The target is the YihX protein from Symbiodiniaceae, possibly a single domain of it.

Target sequence: MVLRCVVVDCGGVTHPDSGLKEAVRRRVPSEISDDAAKAAKAAWNAVKENPAVTKDSFWQMVCESSGLDPSSVKEADADICGTLRSHYSETLEVLKIARDEGIVLGVISNHLGFWFHEECAAPCGLRDLVAPELLLVSSEVGCSKPGNRIFELFLERLHTQHPGLTAADCIFVDDKVENVTAARALGFQGLCFNAKTAAPGALAEDLKKAGVPLP

Starting nanobody, numbered sequentially like the target: EVQLVESGGGLVQAGDSLRLSCTASGRTFDLVVTAWFRQAPGKEREFVSVIRLRSGRTDYADSVRGRFSISADSAKNTVYLQMNSLKPEDTAVYYCAVATILPRSVRPYLEEYDHWGQGTQVTVSS

Modelled complex:
Amino acid sequence: MVLRCVVVDCGGVTHPDSGLKEAVRRRVPSEISDDAAKAAKAAWNAVKENPAVTKDSFWQMVCESSGLDPSSVKEADADICGTLRSHYSETLEVLKIARDEGIVLGVISNHLGFWFHEECAAPCGLRDLVAPELLLVSSEVGCSKPGNRIFELFLERLHTQHPGLTAADCIFVDDKVENVTAARALGFQGLCFNAKTAAPGALAEDLKKAGVPLP
Amino acid sequence: EVQLVESGGGLVQAGDSLRLSCTASGRTFDLVVTAWFRQAPGKEREFVSVIRLRSGRTDYADSVRGRFSISADSAKNTVYLQMNSLKPEDTAVYYCAVATILPRSVRPYLEEYDHWGQGTQVTVSS
Repeated sequence: MVLRCVVVDCGGVTHPDSGLKEAVRRRVPSEISDDAAKAAKAAWNAVKENPAVTKDSFWQMVCESSGLDPSSVKEADADICGTLRSHYSETLEVLKIARDEGIVLGVISNHLGFWFHEECAAPCGLRDLVAPELLLVSSEVGCSKPGNRIFELFLERLHTQHPGLTAADCIFVDDKVENVTAARALGFQGLCFNAKTAAPGALAEDLKKAGVPLP
Repeated sequence: EVQLVESGGGLVQAGDSLRLSCTASGRTFDLVVTAWFRQAPGKEREFVSVIRLRSGRTDYADSVRGRFSISADSAKNTVYLQMNSLKPEDTAVYYCAVATILPRSVRPYLEEYDHWGQGTQVTVSS
């Protein structure tokens, strides 16, 4: 079977996770730091499918729920932005090679748009590799992994751009097994992959084994 | 959304050369291949040449190999077919076509091409 489309996660695959919990944890008293980190994550989860969320409204929610002092937001946000601007260069190189070979690329990311576009996608050139319609961010489309709807939306957009492609032509790459399982249930091939822990060359090798025609 | 305009056809003598152009406009981000086909009166449309736009790899029908050369100028979104040593049997309407999905076979089938030009006439007199 020849796979013609590679769809990737952001966190753990193209870029590190945002470090939101750590950015908050280090800026509150140690006695509450675990609870504050959990509250920050809960705030993120509450808005990860919300197209109306803004950076200001998100940080207001975090401050109110975690105890983070509003005066610390600028530094916490800067830490997150710095983390998100780093990327896994081997992953990006594999994606560039795939595009050069005529393989369609996509992204499905549980992420907040105000960070994703400016900090992840733009600095590493991801928008040169993935058509805008095939770059899905949960907060912008109003649904998230591992729910079916975000994968169904991807396939709808894929079909509009490339009418001959179906889920069976696609492999979905994510570091979380529940997301890979959800994609497989909708007919994608799946690869559980974490760029932080993977051996050099593992992504290209695993994609070739799955049927992606990489050189 | 993609539009293709062919140019460069005309009437020439056997042994002459012509260069055809195919310029793509609109949404070109997803284009992966451009091919030339031709159709002589009363015959089926047949493959002439193909180029993979990003890698530059090419292929040719046996009837034109060594005489025709396909190339691309990505800055102009234009693919060229240089036709040398023309023969009366090369007389046909020449069509360019593009695909957004990598074709499954070595010789691309017509149905794998998403967009077609209107054609340009090439007539080779003896």

All structures and binding outcomes here are computed predictions, not assay measurements.

The first design is R52Y+I101L. Binder Arg52 (CDR2) only grazes target Glu101, while binder Ile101 (CDR3) rests against target His162, Gly164 and Leu165. The predicted interaction with the target suffers greatly, and the starting nanobody remains the running best. The variant has no reliable placement, so contacts cannot explain the loss.

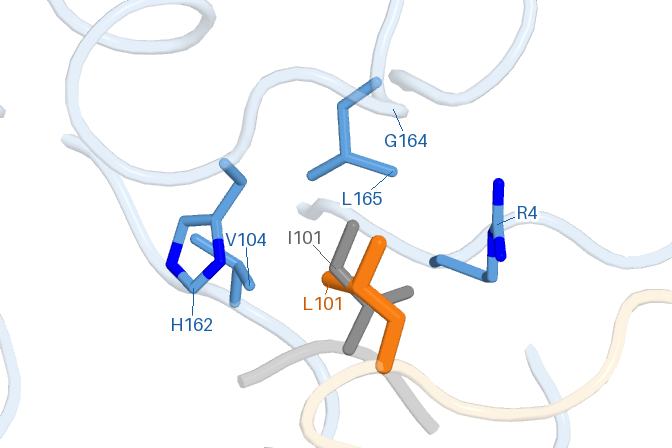
I101L near target His162, Gly164 and Leu165, with the old side chain gray, the new one orange and target residues blue. In every panel, a dashed line is a polar contact in that particular model; the text counts only contacts that most of the models share.

D30S+R52Y+I101L repeats that pair and also replaces binder Asp30 (CDR1), which lies against target His162. Predicted binding is far down against the running best. The pose is again uncertain, and the smaller, neutral serine offers no rescue.

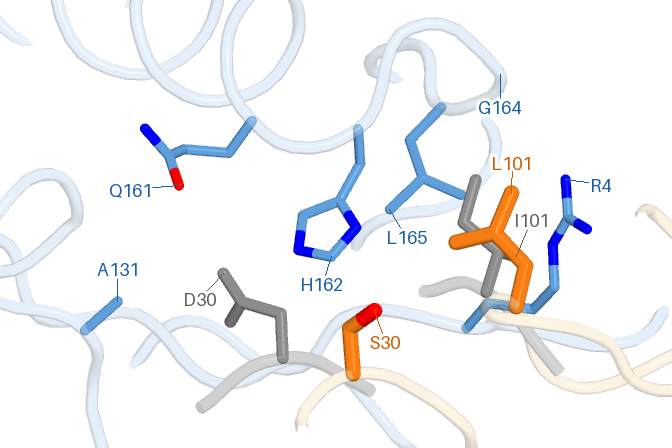
I101L and D30S near target Gln161, His162 and Leu165.

R27Y+V32Y+L102R alters binder Arg27 (CDR1), which forms a salt bridge with target Glu133 and a hydrogen bond to Gln161. Binder Val32 sits against target Gly102, and binder Leu102 makes a backbone hydrogen bond to target Arg4. The combination pushes predicted binding sharply downward. No dependable pose emerges, but tyrosine may crowd Gly102, and the added arginine may repel Arg4.

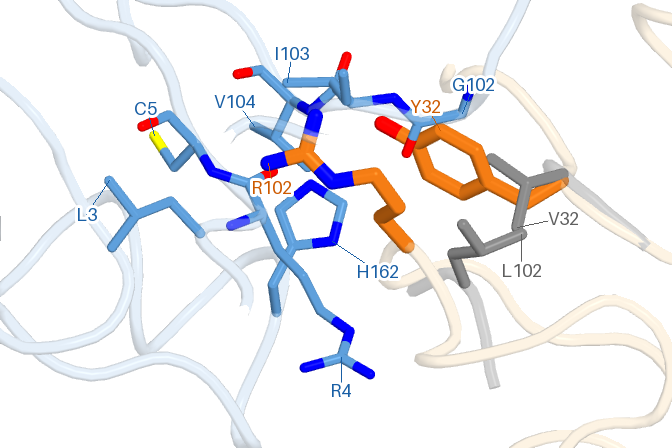
L102R and V32Y near target Arg4 and Gly102, overlaid on the earlier pose.

Consider F29S+R52Y. Binder Phe29 makes a backbone hydrogen bond to target Arg99 and lies against Arg99, Asp128, Val130 and Ala131, while binder Arg52 brushes target Glu101. The pair worsens predicted binding. Lost aromatic packing could contribute, although the variant cannot be placed with confidence.

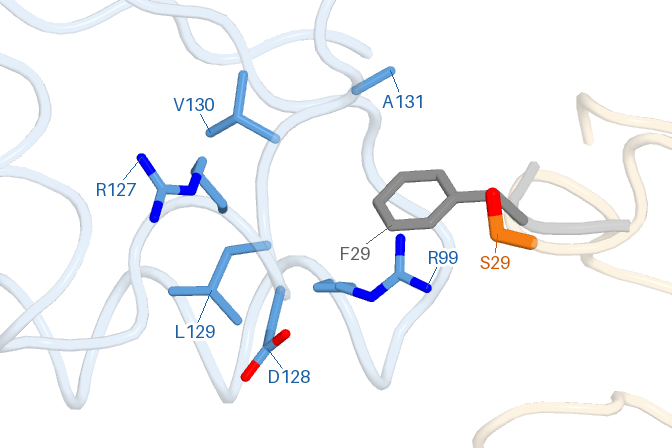
F29S near target Arg99, Asp128, Val130 and Ala131, overlaid on the earlier pose.

R27Y+L102Y+R104H changes binder Arg27, the partner of target Glu133 and Gln161, and binder Leu102, bonded through the backbone to target Arg4. It also replaces binder Arg104 (CDR3), which lies against Arg4 despite their like charges and pairs with target Asp169. The modelled interaction suffers badly. The pose is unresolved, though removing the arginines' salt bridges is a possible cause.

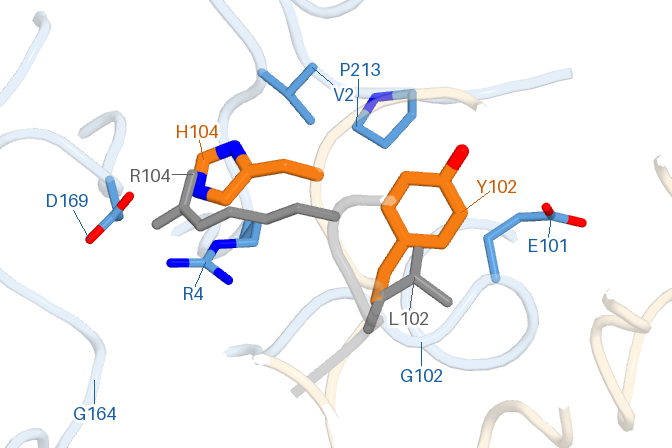
L102Y and R104H near target Val2, Arg4 and Asp169.

R27M+V32A removes the charge that binder Arg27 offers target Glu133 and shortens binder Val32, which touches target Gly102. Predicted binding is down against the running best. No clear pose results, but methionine cannot form a salt bridge, and alanine may leave a gap.

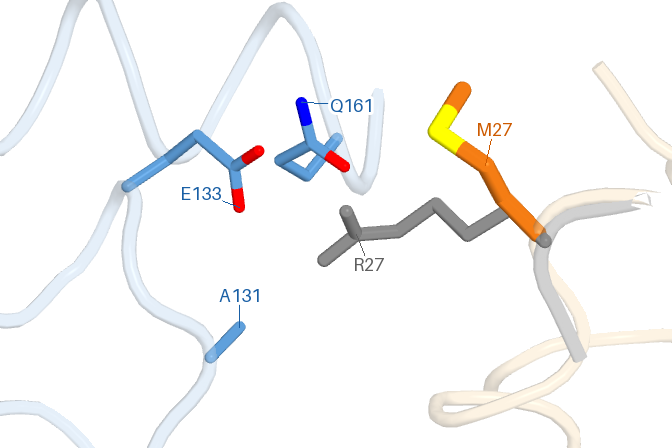
R27M near target Glu133 and Gln161, overlaid on the earlier pose.

In R54D+R104Q, binder Arg104 gives up the charge that pairs with target Asp169. Binder Arg54 (CDR2), also replaced, lies along helical target residues Arg99 and Asp100 and hydrogen-bonds to the Arg99 backbone. The mutations drive expected binding steeply downward, with no trustworthy pose. Both would ease repulsion from target arginines, so reach and hydrogen bonding may matter more.

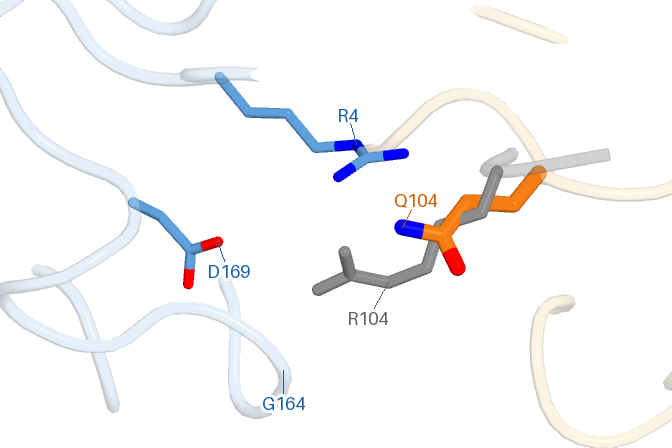
R104Q near target Arg4 and Asp169, overlaid on the earlier pose.

Next consider F29E+R54Q, where both original binder residues, Phe29 and Arg54, contact target Arg99. This pair greatly worsens predicted binding. The placement is uncertain, but glutamate could be repelled by target Asp128, and glutamine lacks arginine's reach.

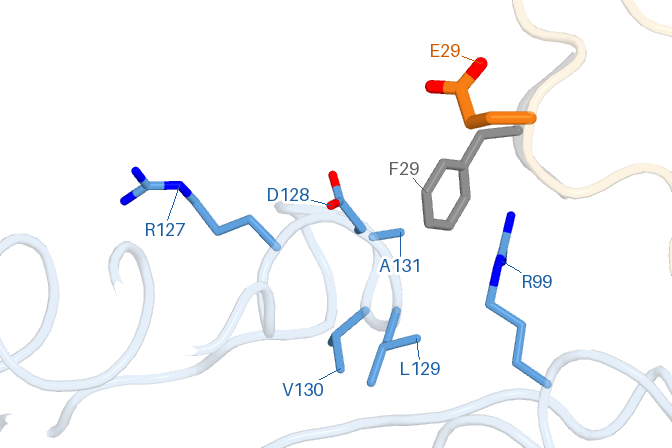
F29E near target Arg99 and Asp128, overlaid on the earlier pose.

F29S+I101L+P108G replaces binder Phe29, on the target patch around Val130, and binder Ile101, beside target His162, Gly164 and Leu165. Binder Pro108 (CDR3) has no lasting contact. The predicted interaction benefits, and this design becomes the running best, carrying all three mutations forward.

Binder Leu101 keeps its hold on target His162 and Leu165, while binder Ser29 and Gly108 make no stable contact. Binder Arg27 and Asp30 lose their partners, but binder Ser55 now meets target Asp100 and hydrogen-bonds to Glu101. The interface appears to shift from CDR1 toward CDR2, perhaps helped by a more flexible CDR3. No single mutation can be credited.

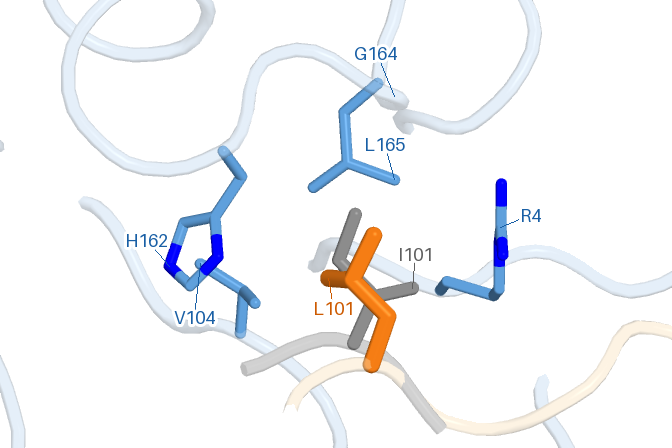
I101L near target His162, Gly164 and Leu165.

R57K+R104M alters binder Arg57 (CDR2) and Arg104, which form salt bridges with target Glu101 and Asp169, respectively. Computed binding is far down against the running best, and the pose is unreliable. Lysine keeps the charge but lacks arginine's broad hydrogen-bonding group, while methionine keeps only a long, neutral chain. Either could contribute.

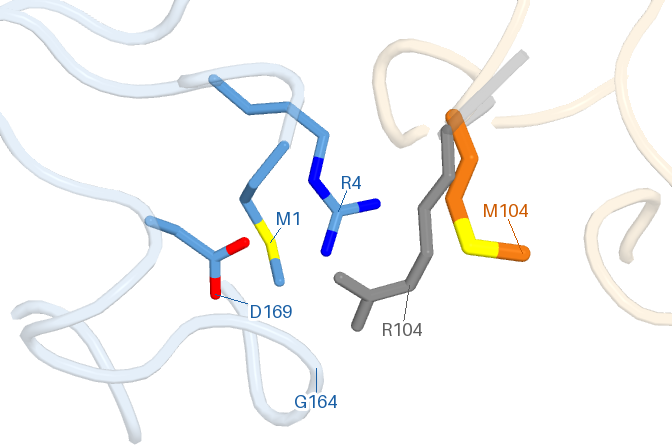
R104M near target Arg4 and Asp169, overlaid on the earlier pose.

R52K+R54D+R57Y reworks CDR2. In the running best, binder Arg52 and Arg57 both pair with target Glu101, Arg52 also bonds to its backbone, and binder Arg54 covers target Arg99 and Asp100. The set pushes predicted binding strongly downward. Without a firm pose, one can only infer that a much less positive loop suits this acidic helix end poorly.

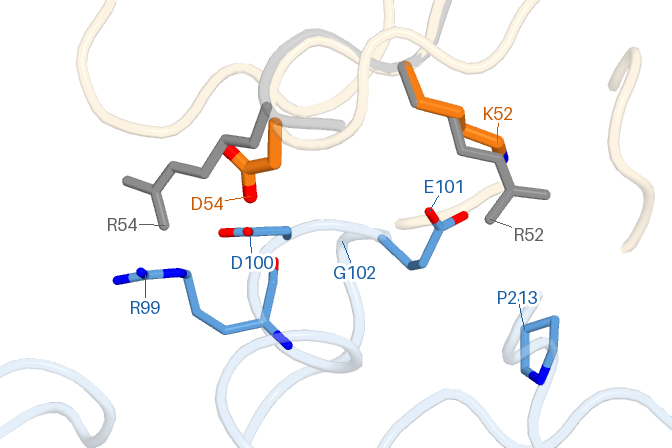
R52K and R54D near target Arg99, Asp100 and Glu101, overlaid on the earlier pose.

Consider R54D+S55Y+R104E. Binder Arg54 and Ser55 both touch target Asp100, Ser55 hydrogen-bonds to its backbone and to Glu101, and binder Arg104 pairs with target Asp169. These mutations severely worsen expected binding. No convincing pose is found, but the new acids could face target acids, and tyrosine may not fit the serine's space.

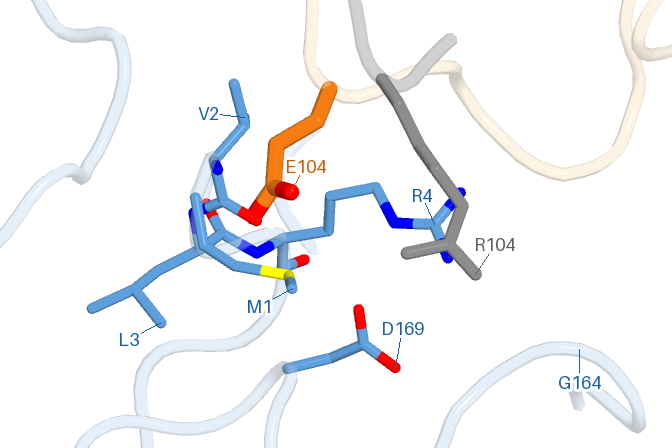
R104E near target Arg4 and Asp169, overlaid on the earlier pose.

R52N+L101I replaces binder Arg52, paired with target Glu101, and restores isoleucine where binder Leu101 meets target His162 and Leu165. The modelled interaction suffers heavily, and the placement is unclear. Asparagine may be too short to lie against Glu101, though the reversion could also be responsible.

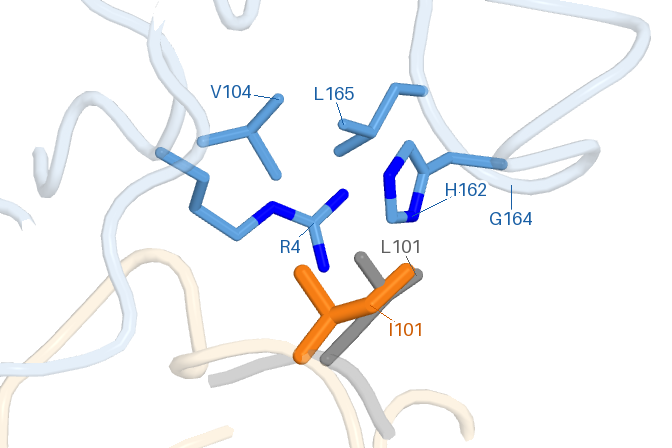
L101I near target His162, Gly164 and Leu165.

R52Y+S105N again removes the salt bridge and backbone hydrogen bond between binder Arg52 and target Glu101. Binder Ser105 (CDR3) has no persistent contact. Predicted binding is far up, making this the running best, with both mutations retained.

Binder Tyr52 rests against target Glu101, and binder Asn105 makes no regular contact. Binder Arg54 regains its bond to the target Arg99 backbone, while binder Arg104 loses target Asp169 and reaches Val2. A ring against Glu101 may suffice while binder Arg57 supplies the charge. However, R52Y also appears in three earlier losing designs, so any benefit probably depends on the accompanying mutations.

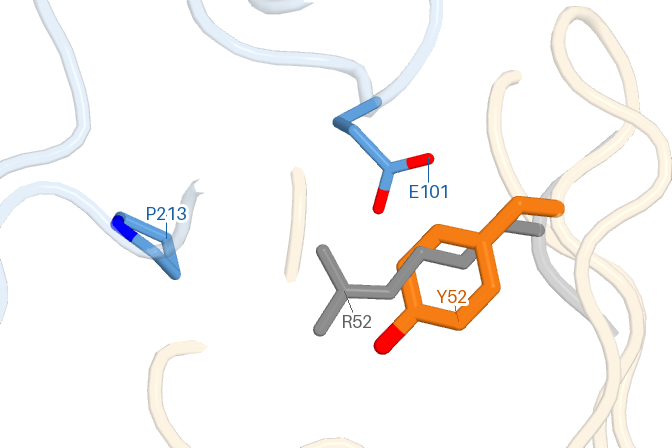
R52Y near target Glu101 and Pro213.

Y52R+R54D+R57H changes binder Tyr52 and Arg57, both on target Glu101, and binder Arg54, on target Arg99 and Asp100. It sends predicted binding far downward, with no secure pose. Restoring Arg52 apparently cannot compensate for an acid at 54 and a shorter, mostly neutral histidine at 57.

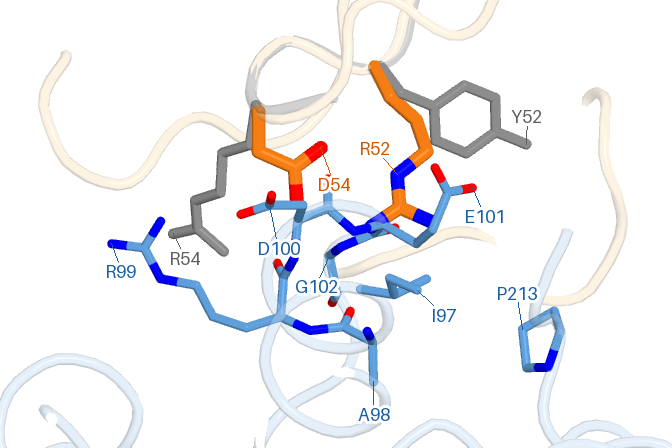
R54D and Y52R near target Arg99, Asp100 and Glu101, overlaid on the earlier pose.

Now consider Y52F+T100I+R104E. Binder Tyr52 lies on target Glu101, binder Thr100 skims target His162, and binder Arg104 contacts target Val2 and Arg4. The combination greatly worsens predicted binding. Binder Phe52 hardly reaches Glu101, and binder Ile100 has no lasting contact. Binder Glu104 forms a salt bridge with Arg4 but loses Val2 and sits near target Asp169. Repulsion there and weaker packing may outweigh the new bridge.

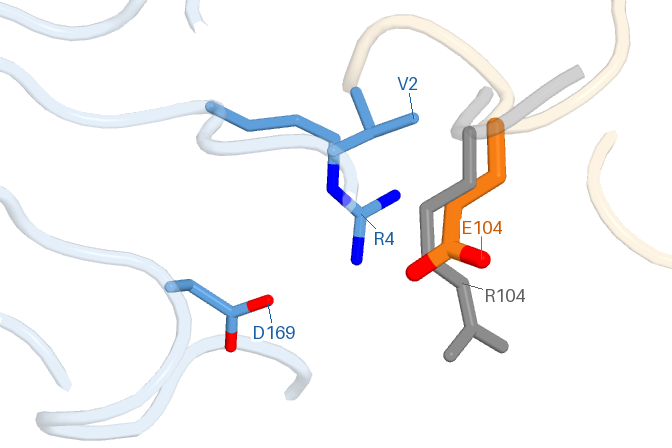
R104E near target Val2, Arg4 and Asp169.

The best design overall is F29S+R52Y+I101L+S105N+P108G. It is predicted to bind far better than the start, with moderate confidence in its interface.

Final sequence: EVQLVESGGGLVQAGDSLRLSCTASGRTSDLVVTAWFRQAPGKEREFVSVIYLRSGRTDYADSVRGRFSISADSAKNTVYLQMNSLKPEDTAVYYCAVATLLPRNVRGYLEEYDHWGQGTQVTVSS

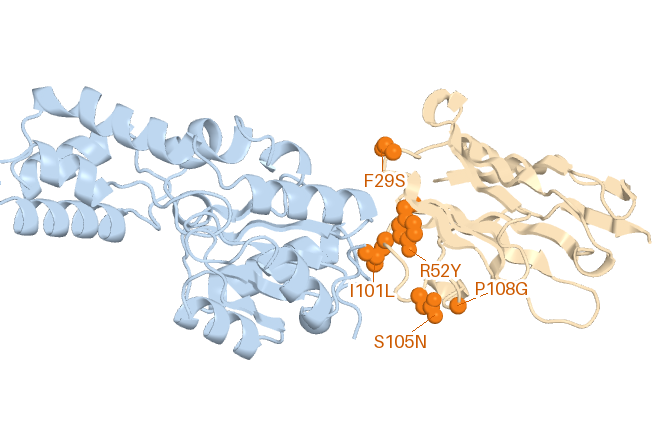
The final complex, with the target pale blue, the binder pale orange and changed side chains as orange spheres.

The predictions favor a binder that grips the target's Arg99–Glu101 helix end with CDR2. There they favor tyrosine at binder position 52 against Glu101, arginine at 54 along Arg99 and Asp100, a small hydrogen-bonding serine at 55, and arginine at 57 to pair with Glu101. Binder Val32 adds compact packing on target Gly102, whereas the starting contacts of binder Arg27, Phe29 and Asp30 appear dispensable.

CDR3 centers on target Arg4. Binder Leu101 provides nonpolar contact with it and Leu165, binder Leu102 a backbone hydrogen bond, and binder Glu112 a salt bridge, while the long binder Arg104 lies against it and Val2. The predictions disfavor replacing binder Arg54, Arg57 or Arg104, including with acids at 54 or 104 that seem to complement nearby target arginines. Because every design combines mutations, these preferences remain inferences.